Side-chain replacements in a minibinder against deoxyuridine 5'-triphosphate nucleotidohydrolase

The binder covered a surface of deoxyuridine 5'-triphosphate nucleotidohydrolase formed by a short helix, a strand and the neighboring loops, where charged side chains lay among aromatic and aliphatic ones. All complexes were modeled, and the binding outcomes are predictions drawn from those models rather than measurements.

Target sequence: MSEENLELKVEKLSADAILPTRGTEQSVGLDLYSNVEATIKPHDRTAIETGIAVAIPRGYYGRVASRSGLSLKFGLEVGAGVIDPDYRGPLVVILYNHSNIEYKVTKGSRIAQLICEKCALPAIVEVAAGSFKSEKDLQTERGTKGFGSTGV

Starting binder sequence: GKEEYREKIKRLAKELGIEDEKAEELADGAVRVLSEEDLEEFIRIVKENTDAEELQAALQEMVKRLRDKLSDDDEDELEVIVQYVKVARKKQ

The predicted pose of the binder on its target:
Amino acid sequence: MSEENLELKVEKLSADAILPTRGTEQSVGLDLYSNVEATIKPHDRTAIETGIAVAIPRGYYGRVASRSGLSLKFGLEVGAGVIDPDYRGPLVVILYNHSNIEYKVTKGSRIAQLICEKCALPAIVEVAAGSFKSEKDLQTERGTKGFGSTGV
Amino acid sequence: GKEEYREKIKRLAKELGIEDEKAEELADGAVRVLSEEDLEEFIRIVKENTDAEELQAALQEMVKRLRDKLSDDDEDELEVIVQYVKVARKKQ
Repeated sequence: MSEENLELKVEKLSADAILPTRGTEQSVGLDLYSNVEATIKPHDRTAIETGIAVAIPRGYYGRVASRSGLSLKFGLEVGAGVIDPDYRGPLVVILYNHSNIEYKVTKGSRIAQLICEKCALPAIVEVAAGSFKSEKDLQTERGTKGFGSTGV
Repeated sequence: GKEEYREKIKRLAKELGIEDEKAEELADGAVRVLSEEDLEEFIRIVKENTDAEELQAALQEMVKRLRDKLSDDDEDELEVIVQYVKVARKKQ
């Protein structure tokens, strides 16, 4: 299949699960829906089942991301969220609640989004200590310097 | 116009015990997101449902009905409003 015919194959693990949806034709994120009721206590987190499993296309990984409105206006944040392309188990959303009030997740509500992101799987090659300072083809103008003098 | 609904929602939020600054923010959000018809329905649902769980259920049905008409950001804002109102009702 050419790179232009990407599909996200989705299996419902529960008959009433909701398939991911795209808000507009050009939205990069696919809406993810809760298949359960749950309460996220203030300053805590909860795992929310979506009731689906997905097959992320080869050459990509799935990133579970926060919804901007819930993040900005309420303080919800998605934790972790890397979905490998060979993972076929239940898709679960980890939601942190940074606010001072509880958040009630209802069945069928939109709780996150799924983005299929291009990625490489490079082989890991160890180099000898000091190589990034001493070997010409590994040196760069930035070198081993981090953010400012403190490396932050 | 929508300004009269803004004041009604702000007043309703304060009656629920929501702080003035948040009540203003919630009223502004509701007026921005909802049509006049939907604002009237929102107010009716809040007044008619004195149990917090029933209130959230009724407002969630409204959110689901409006999903296809609202942008993603507007739906999220409405969801946030629902959460604050439900929690406030629960504390009463």

The binder's fourth helix lay along target residues Lys104 to Arg110, while its fifth ran from the target's Arg67 and Arg110 past Leu70, Phe74 and Tyr103 to Ile101 and Glu102. Each trial applied one or more replacements to the running best and was compared with it. Replacements always refer to the binder.

Trial 1 made Q56H in the fourth helix, where the glutamine rested against target Lys104. The variant ranked better and became the running best. Histidine kept the same partner, and its flat ring may have offered a better surface for the lysine's aliphatic stem.

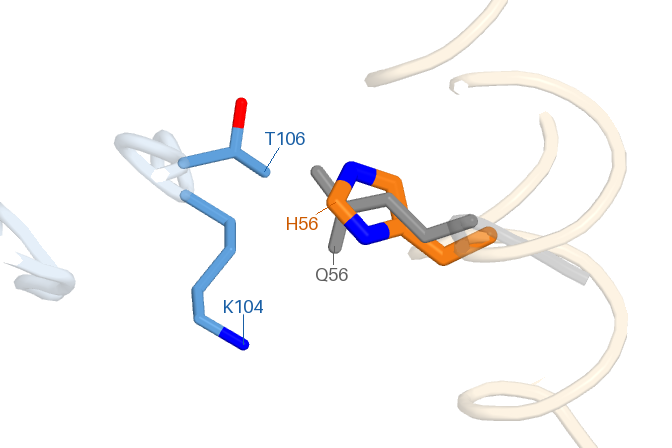
Q56H near target Lys104 and Thr106, with the old side chain in gray, the new one in orange and target residues in blue. Only one of the repeated predictions is pictured each time, with dashes for its possible hydrogen bonds; the text goes by what most predictions agree on, which may be fewer bonds.

Trial 2 introduced E79K in the fifth helix, at a glutamate lying against target Leu70 and Tyr103. This was predicted to bind far more weakly and was discarded. The lysine hydrogen-bonded to the backbone of target Arg110, but gave up the glutamate's packing and brought positive charge near target Arg67. In this setting, those costs apparently outweighed the new bond.

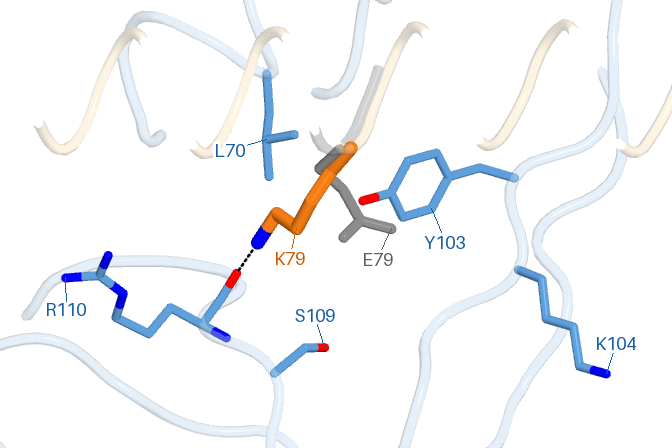
E79K with target Leu70, Tyr103 and Arg110.

In trial 3, Q83E changed a glutamine that touched target Phe74, Tyr103 and Lys104 and hydrogen-bonded to the Lys104 backbone. The design ranked far worse and was dropped. No reliable bound arrangement emerged. Glutamate has nearly the same shape but cannot donate a hydrogen bond, and its charge may have been poorly tolerated beside the aromatic rings.

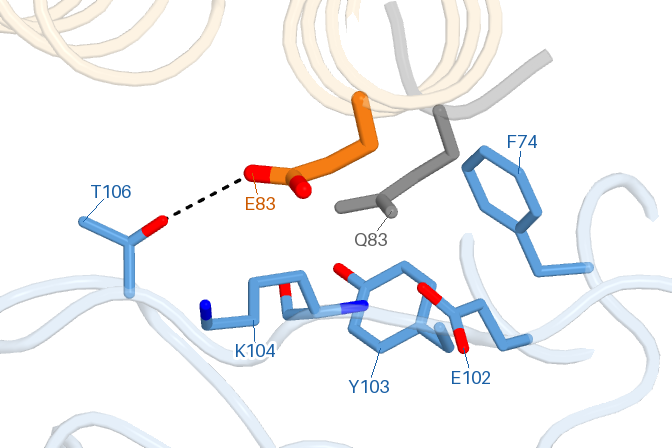
Q83E with target Phe74, Tyr103 and Lys104.

Trial 4 tested K86Y. The lysine formed a salt bridge with target Glu102 but also sat near the like charge of target Lys104. The replacement was expected to enhance affinity and was carried forward. Tyrosine lay against Lys104, suggesting that added packing and relief from repulsion more than repaid the lost bridge.

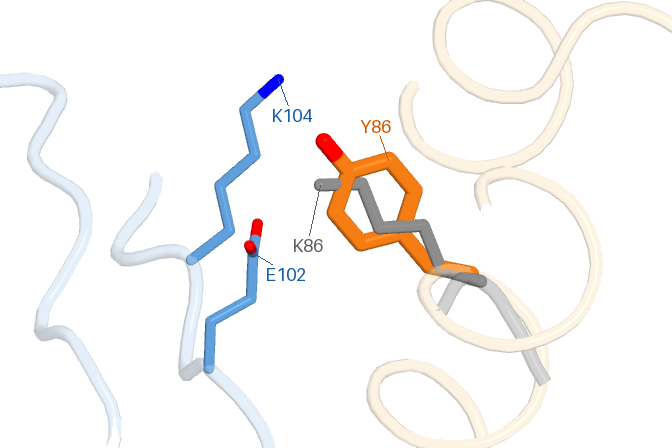
K86Y with target Glu102 and Lys104.

Trial 5 applied E77F to a glutamate paired with target Lys73. Predicted binding was essentially unchanged, so the running best stood. Phenylalanine leaned on the same lysine, and this nonpolar contact seemed to be a roughly even trade for the salt bridge.

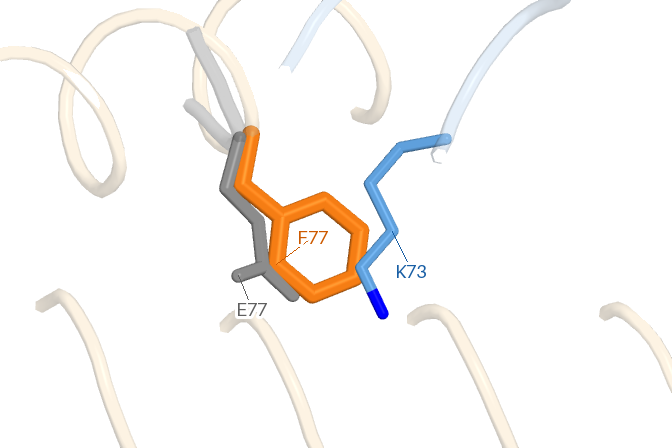
E77F beside target Lys73.

Trial 6 combined E53K/Q60H/D76E/Q83E. Glu53 had paired with target Lys104 and Gln60 had hydrogen-bonded to target Thr106. Asp76 had bridged to target Arg67 while fitting against Gly69 and Leu70, and Gln83 had bonded to the target's Lys104 backbone. The set was expected to reduce affinity sharply and was rejected. The model could not place the binder with confidence. Q83E had already had that effect alone, so little could be concluded about the other replacements.

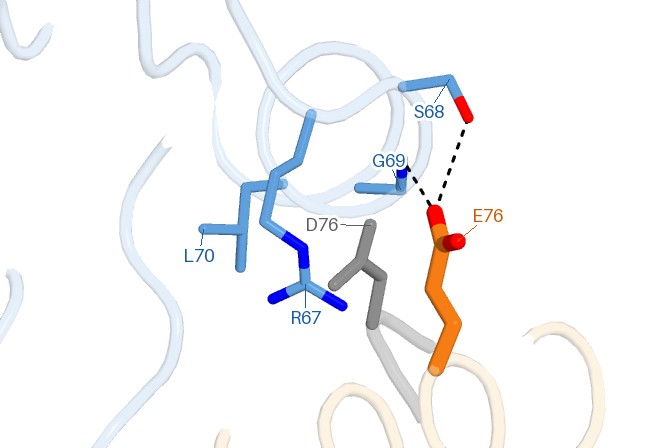
D76E with target Arg67, Ser68, Gly69 and Leu70.

Trial 7 made R67Q in the fourth helix. The binder's arginine touched target Tyr33 and Arg110 and hydrogen-bonded to the Gly108 backbone. Tighter binding was predicted, and Gln67 joined the running best. The glutamine retained only the contact with Arg110, so the gain probably came from removing a positive charge beside that target arginine.

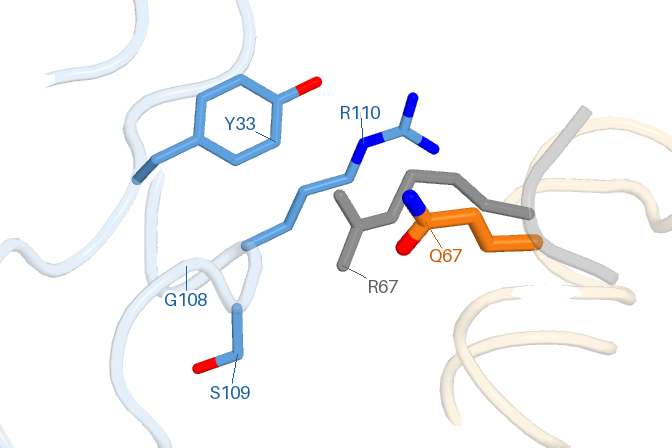
R67Q with target Tyr33, Gly108 and Arg110.

Trial 8 brought together K64F/D72S/E79K/Q83N. Lys64 had no consistent partner, and Asp72 sat near the like charge of target Asp31. Glu79 lay against target Leu70 and Tyr103, while Gln83 touched target Phe74 and Tyr103 and bonded to the Lys104 backbone. The combination ranked better, and all four replacements were kept. Phe64 covered target Thr106 and Gly108, Ser72 grazed target Arg67, and Asn83 hydrogen-bonded to the backbones of target Glu102 and Lys104. Lys79 made the same contacts as in trial 2, where it had been expected to hurt badly. The new packing, backbone bonding and reduced acid repulsion may have offset its cost, or the earlier loss of the binder's Arg67 may have eased it, but no single replacement could be credited.

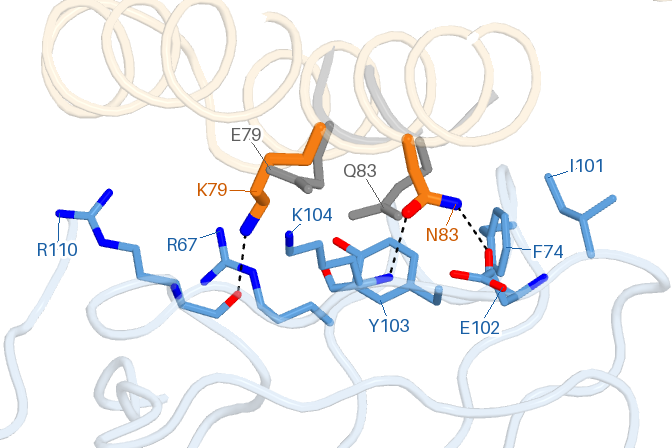
Q83N and E79K with target Arg67, Glu102, Tyr103, Lys104 and Arg110.

In trial 9, D76M replaced the aspartate that bridged to target Arg67, nestled against Gly69 and Leu70, and bonded to the Leu70 backbone. Much weaker binding was predicted, and the aspartate stayed. Methionine touched the same residues without the polar bonds, and binder Asp73 lost its hydrogen bonds to target Ser68 and Gly69. Nonpolar contact alone seemed inadequate at this end of the target helix.

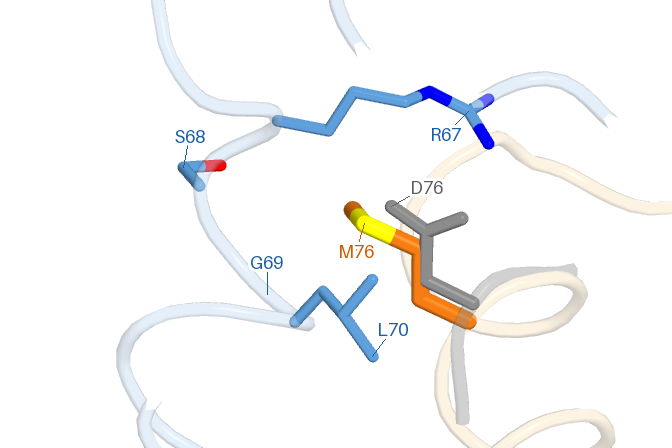
D76M with target Arg67, Ser68, Gly69 and Leu70.

Trial 10 examined V80G, at a valine seated against target Lys73 and Phe74. It was expected to hurt considerably and was not retained. Glycine scarcely reached Phe74, and binder Val87 lost contact with target Ile101. The replacement probably left a gap in the hydrophobic patch and may also have loosened the binder's helix.

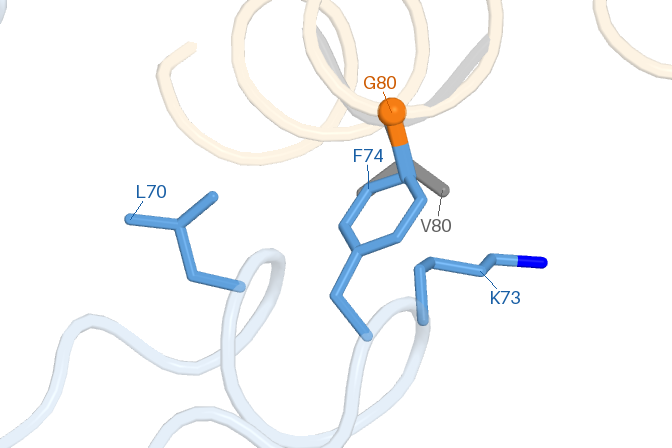
V80G with target Leu70, Lys73 and Phe74.

Trial 11 made Q67R/E75S/E77L/Y86M. Gln67 had touched target Arg110, Glu75 had bridged to target Arg67 and Arg110, Glu77 had paired with target Lys73, and Tyr86 had rested on target Lys104. This variant ranked far worse and was set aside. Its placement was too uncertain to assign contacts. Restoring a positive charge near Arg110 while removing an acidic partner was a plausible cause, though the effects could not be separated.

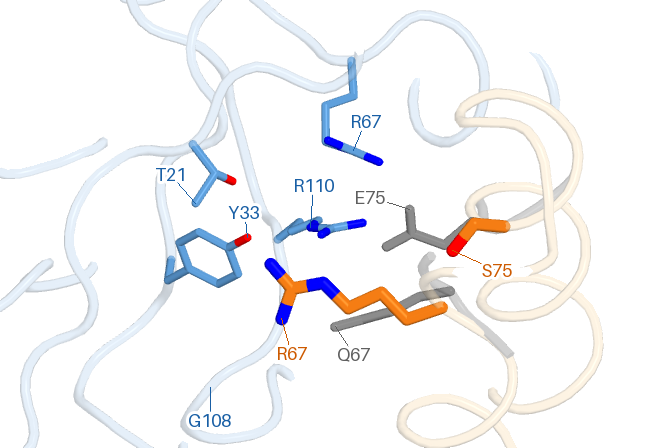
E75S and Q67R near target Tyr33, Arg67 and Arg110, with the variant laid onto the earlier design's pose.

Trial 12 tested D76N, again at the aspartate joining target Arg67 to the Leu70 backbone. The replacement was expected to reduce affinity and was not adopted. Asparagine still fitted against target Gly69 and Leu70, but a hydrogen bond to Arg67 took the place of the salt bridge, and the backbone bond disappeared. Its penalty was smaller than methionine's, suggesting that a compact polar group recovered part of what the carboxylate provided.

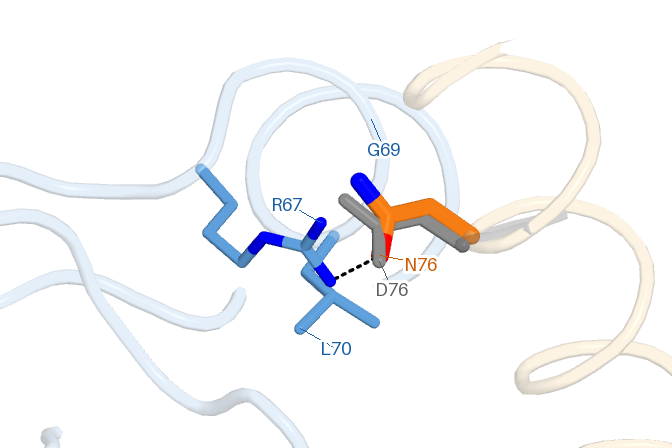
D76N with target Arg67, Gly69 and Leu70.

Trial 13 combined F64K/Q67R/N83Q/Y86A. On the target, Phe64 had covered Thr106 and Gly108, Gln67 had touched Arg110, Asn83 had bonded to the Glu102 and Lys104 backbones, and Tyr86 had lain against Lys104. The variant was predicted to bind far more weakly, leaving the running best in place. Lys64 and Ala86 found no lasting partners, binder Arg67 only brushed Gly108, and Gln83 regained Phe74 but lacked the Glu102 bond. Binder Glu53 and Asp68 also lost salt bridges to target Lys104 and Arg110, so the decline probably had several sources.

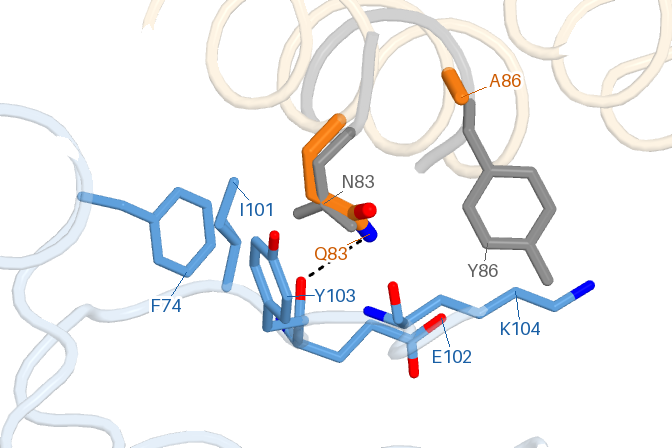
N83Q and Y86A with target Phe74, Glu102, Tyr103 and Lys104.

Trial 14 introduced E75R at the glutamate that bridged to target Arg67 and Arg110. A large loss of affinity was predicted, and the replacement was rejected. The new arginine lay against Arg110, putting like charges together where opposite ones had paired. Binder Phe64 and Gln60 also lost bonds or packing to the loop around target Thr106, hinting that the disturbance spread to the fourth helix.

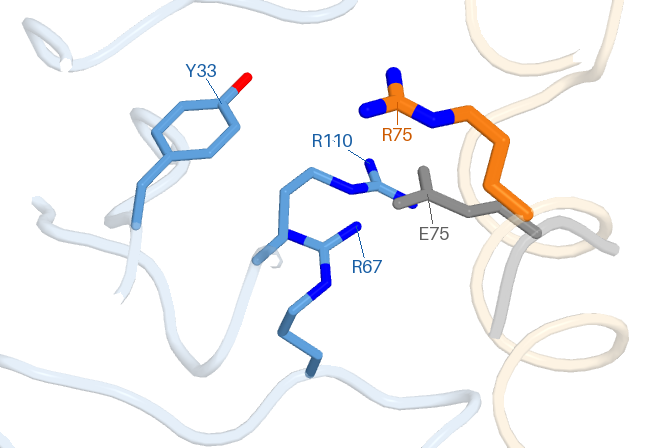
E75R with target Tyr33, Arg67 and Arg110.

In trial 15, N83R replaced the asparagine that touched target Tyr103 and bonded to the backbone on either side of it. The design ranked far worse and was dropped. Modeling gave no dependable complex. Arginine may have been too long for the site, and together with Q83E the result suggested a preference for a neutral amide over either charge.

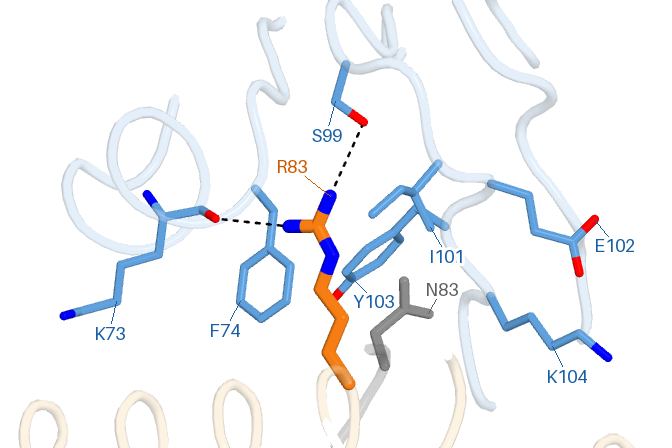
N83R with target Phe74, Glu102, Tyr103 and Lys104.

Trial 16 made E75D, shortening the acid paired with target Arg67 and Arg110. This was expected to hurt, and glutamate was retained. Aspartate kept both salt bridges, so those contacts did not explain the loss. Its shorter reach may have shifted the binder, since Phe64 moved from target Thr106 to Ser109 and Val87 left target Ile101.

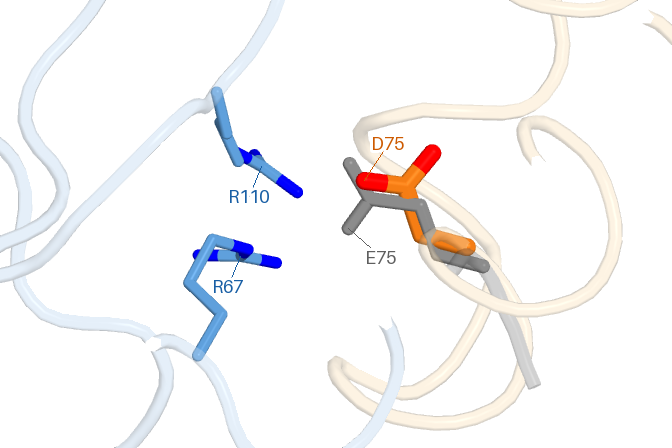
E75D with target Arg67 and Arg110.

Trial 17 applied E75K to the same bridge between the target arginines. Predicted binding was much weaker, and the running best stood. Lysine sat against target Arg110, and Phe64 again lost its hold on the target loop. Binder Ser72 and Asp76 formed new bonds to Arg110, but these apparently could not compensate for the charge reversal.

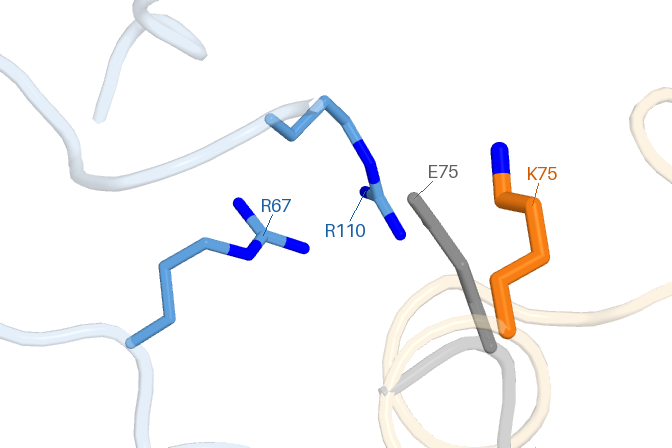
E75K with target Arg67 and Arg110.

Trial 18 tested E53Q/F64Q/E75Y/K79V. Glu53 had paired with target Lys104 while lying near target Glu37, and Phe64 had covered target Thr106 and Gly108. Glu75 had bridged the target arginines, and Lys79 had bonded to the target's Arg110 backbone. The set ranked worse and was not kept. Neither glutamine held a steady contact, and Val79 made only glancing contact with target Tyr103. Tyr75 rested on Arg110 and bonded to its backbone, which may have softened the loss of salt bridges and aromatic packing, although no contribution was isolated.

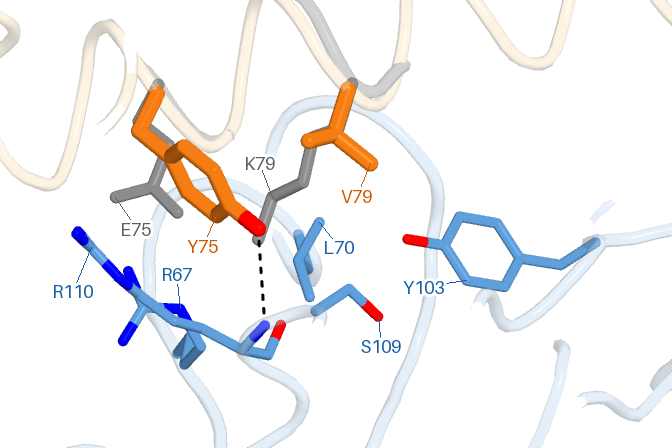
E75Y and K79V with target Arg67, Leu70, Tyr103 and Arg110.

The overall best was the design from trial 8, carrying Q56H/K64F/R67Q/D72S/E79K/Q83N/K86Y. It ranked far better than the starting binder, and its interface was modeled with confidence.

Final binder sequence: GKEEYREKIKRLAKELGIEDEKAEELADGAVRVLSEEDLEEFIRIVKENTDAEELHAALQEMVFRLQDKLSSDDEDELKVIVNYVYVARKKQ

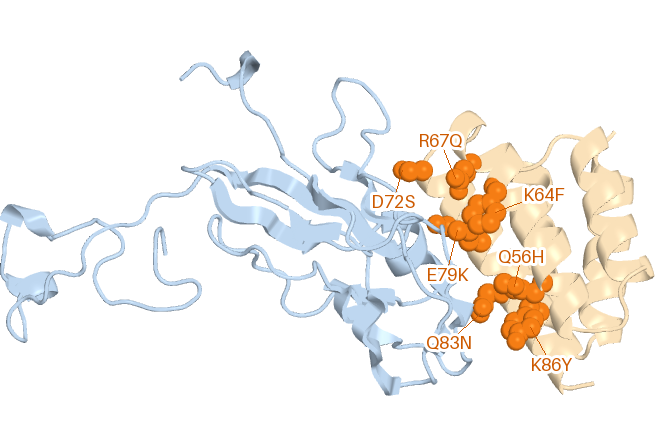
The whole final complex, with the target in pale blue, the binder in pale orange and side chains that differ from the start as orange spheres.

Against this target, the predictions favored acidic side chains facing Arg67 and Arg110. Glutamate was preferred at binder position 75, where even aspartate ranked worse, and aspartate at 76, where it also bonded to the end of the target helix. Neutral glutamine was favored over arginine at binder position 67. Farther along, the models favored a hydrophobic side chain such as valine at 80 against target Phe74, and a neutral amide at 83 that could bond to the backbone flanking target Tyr103.

Rings at binder positions 56 and 86 suited the stem of target Lys104, while position 77 accepted either glutamate or phenylalanine beside target Lys73. Phe64, Ser72, Lys79 and Asn83 were supported only as a group, and Lys79 had been unfavorable when introduced alone. The changes to avoid, according to the predictions, were positive charge at 75, loss of the carboxylate at 76, glycine at 80 and a charged side chain at 83.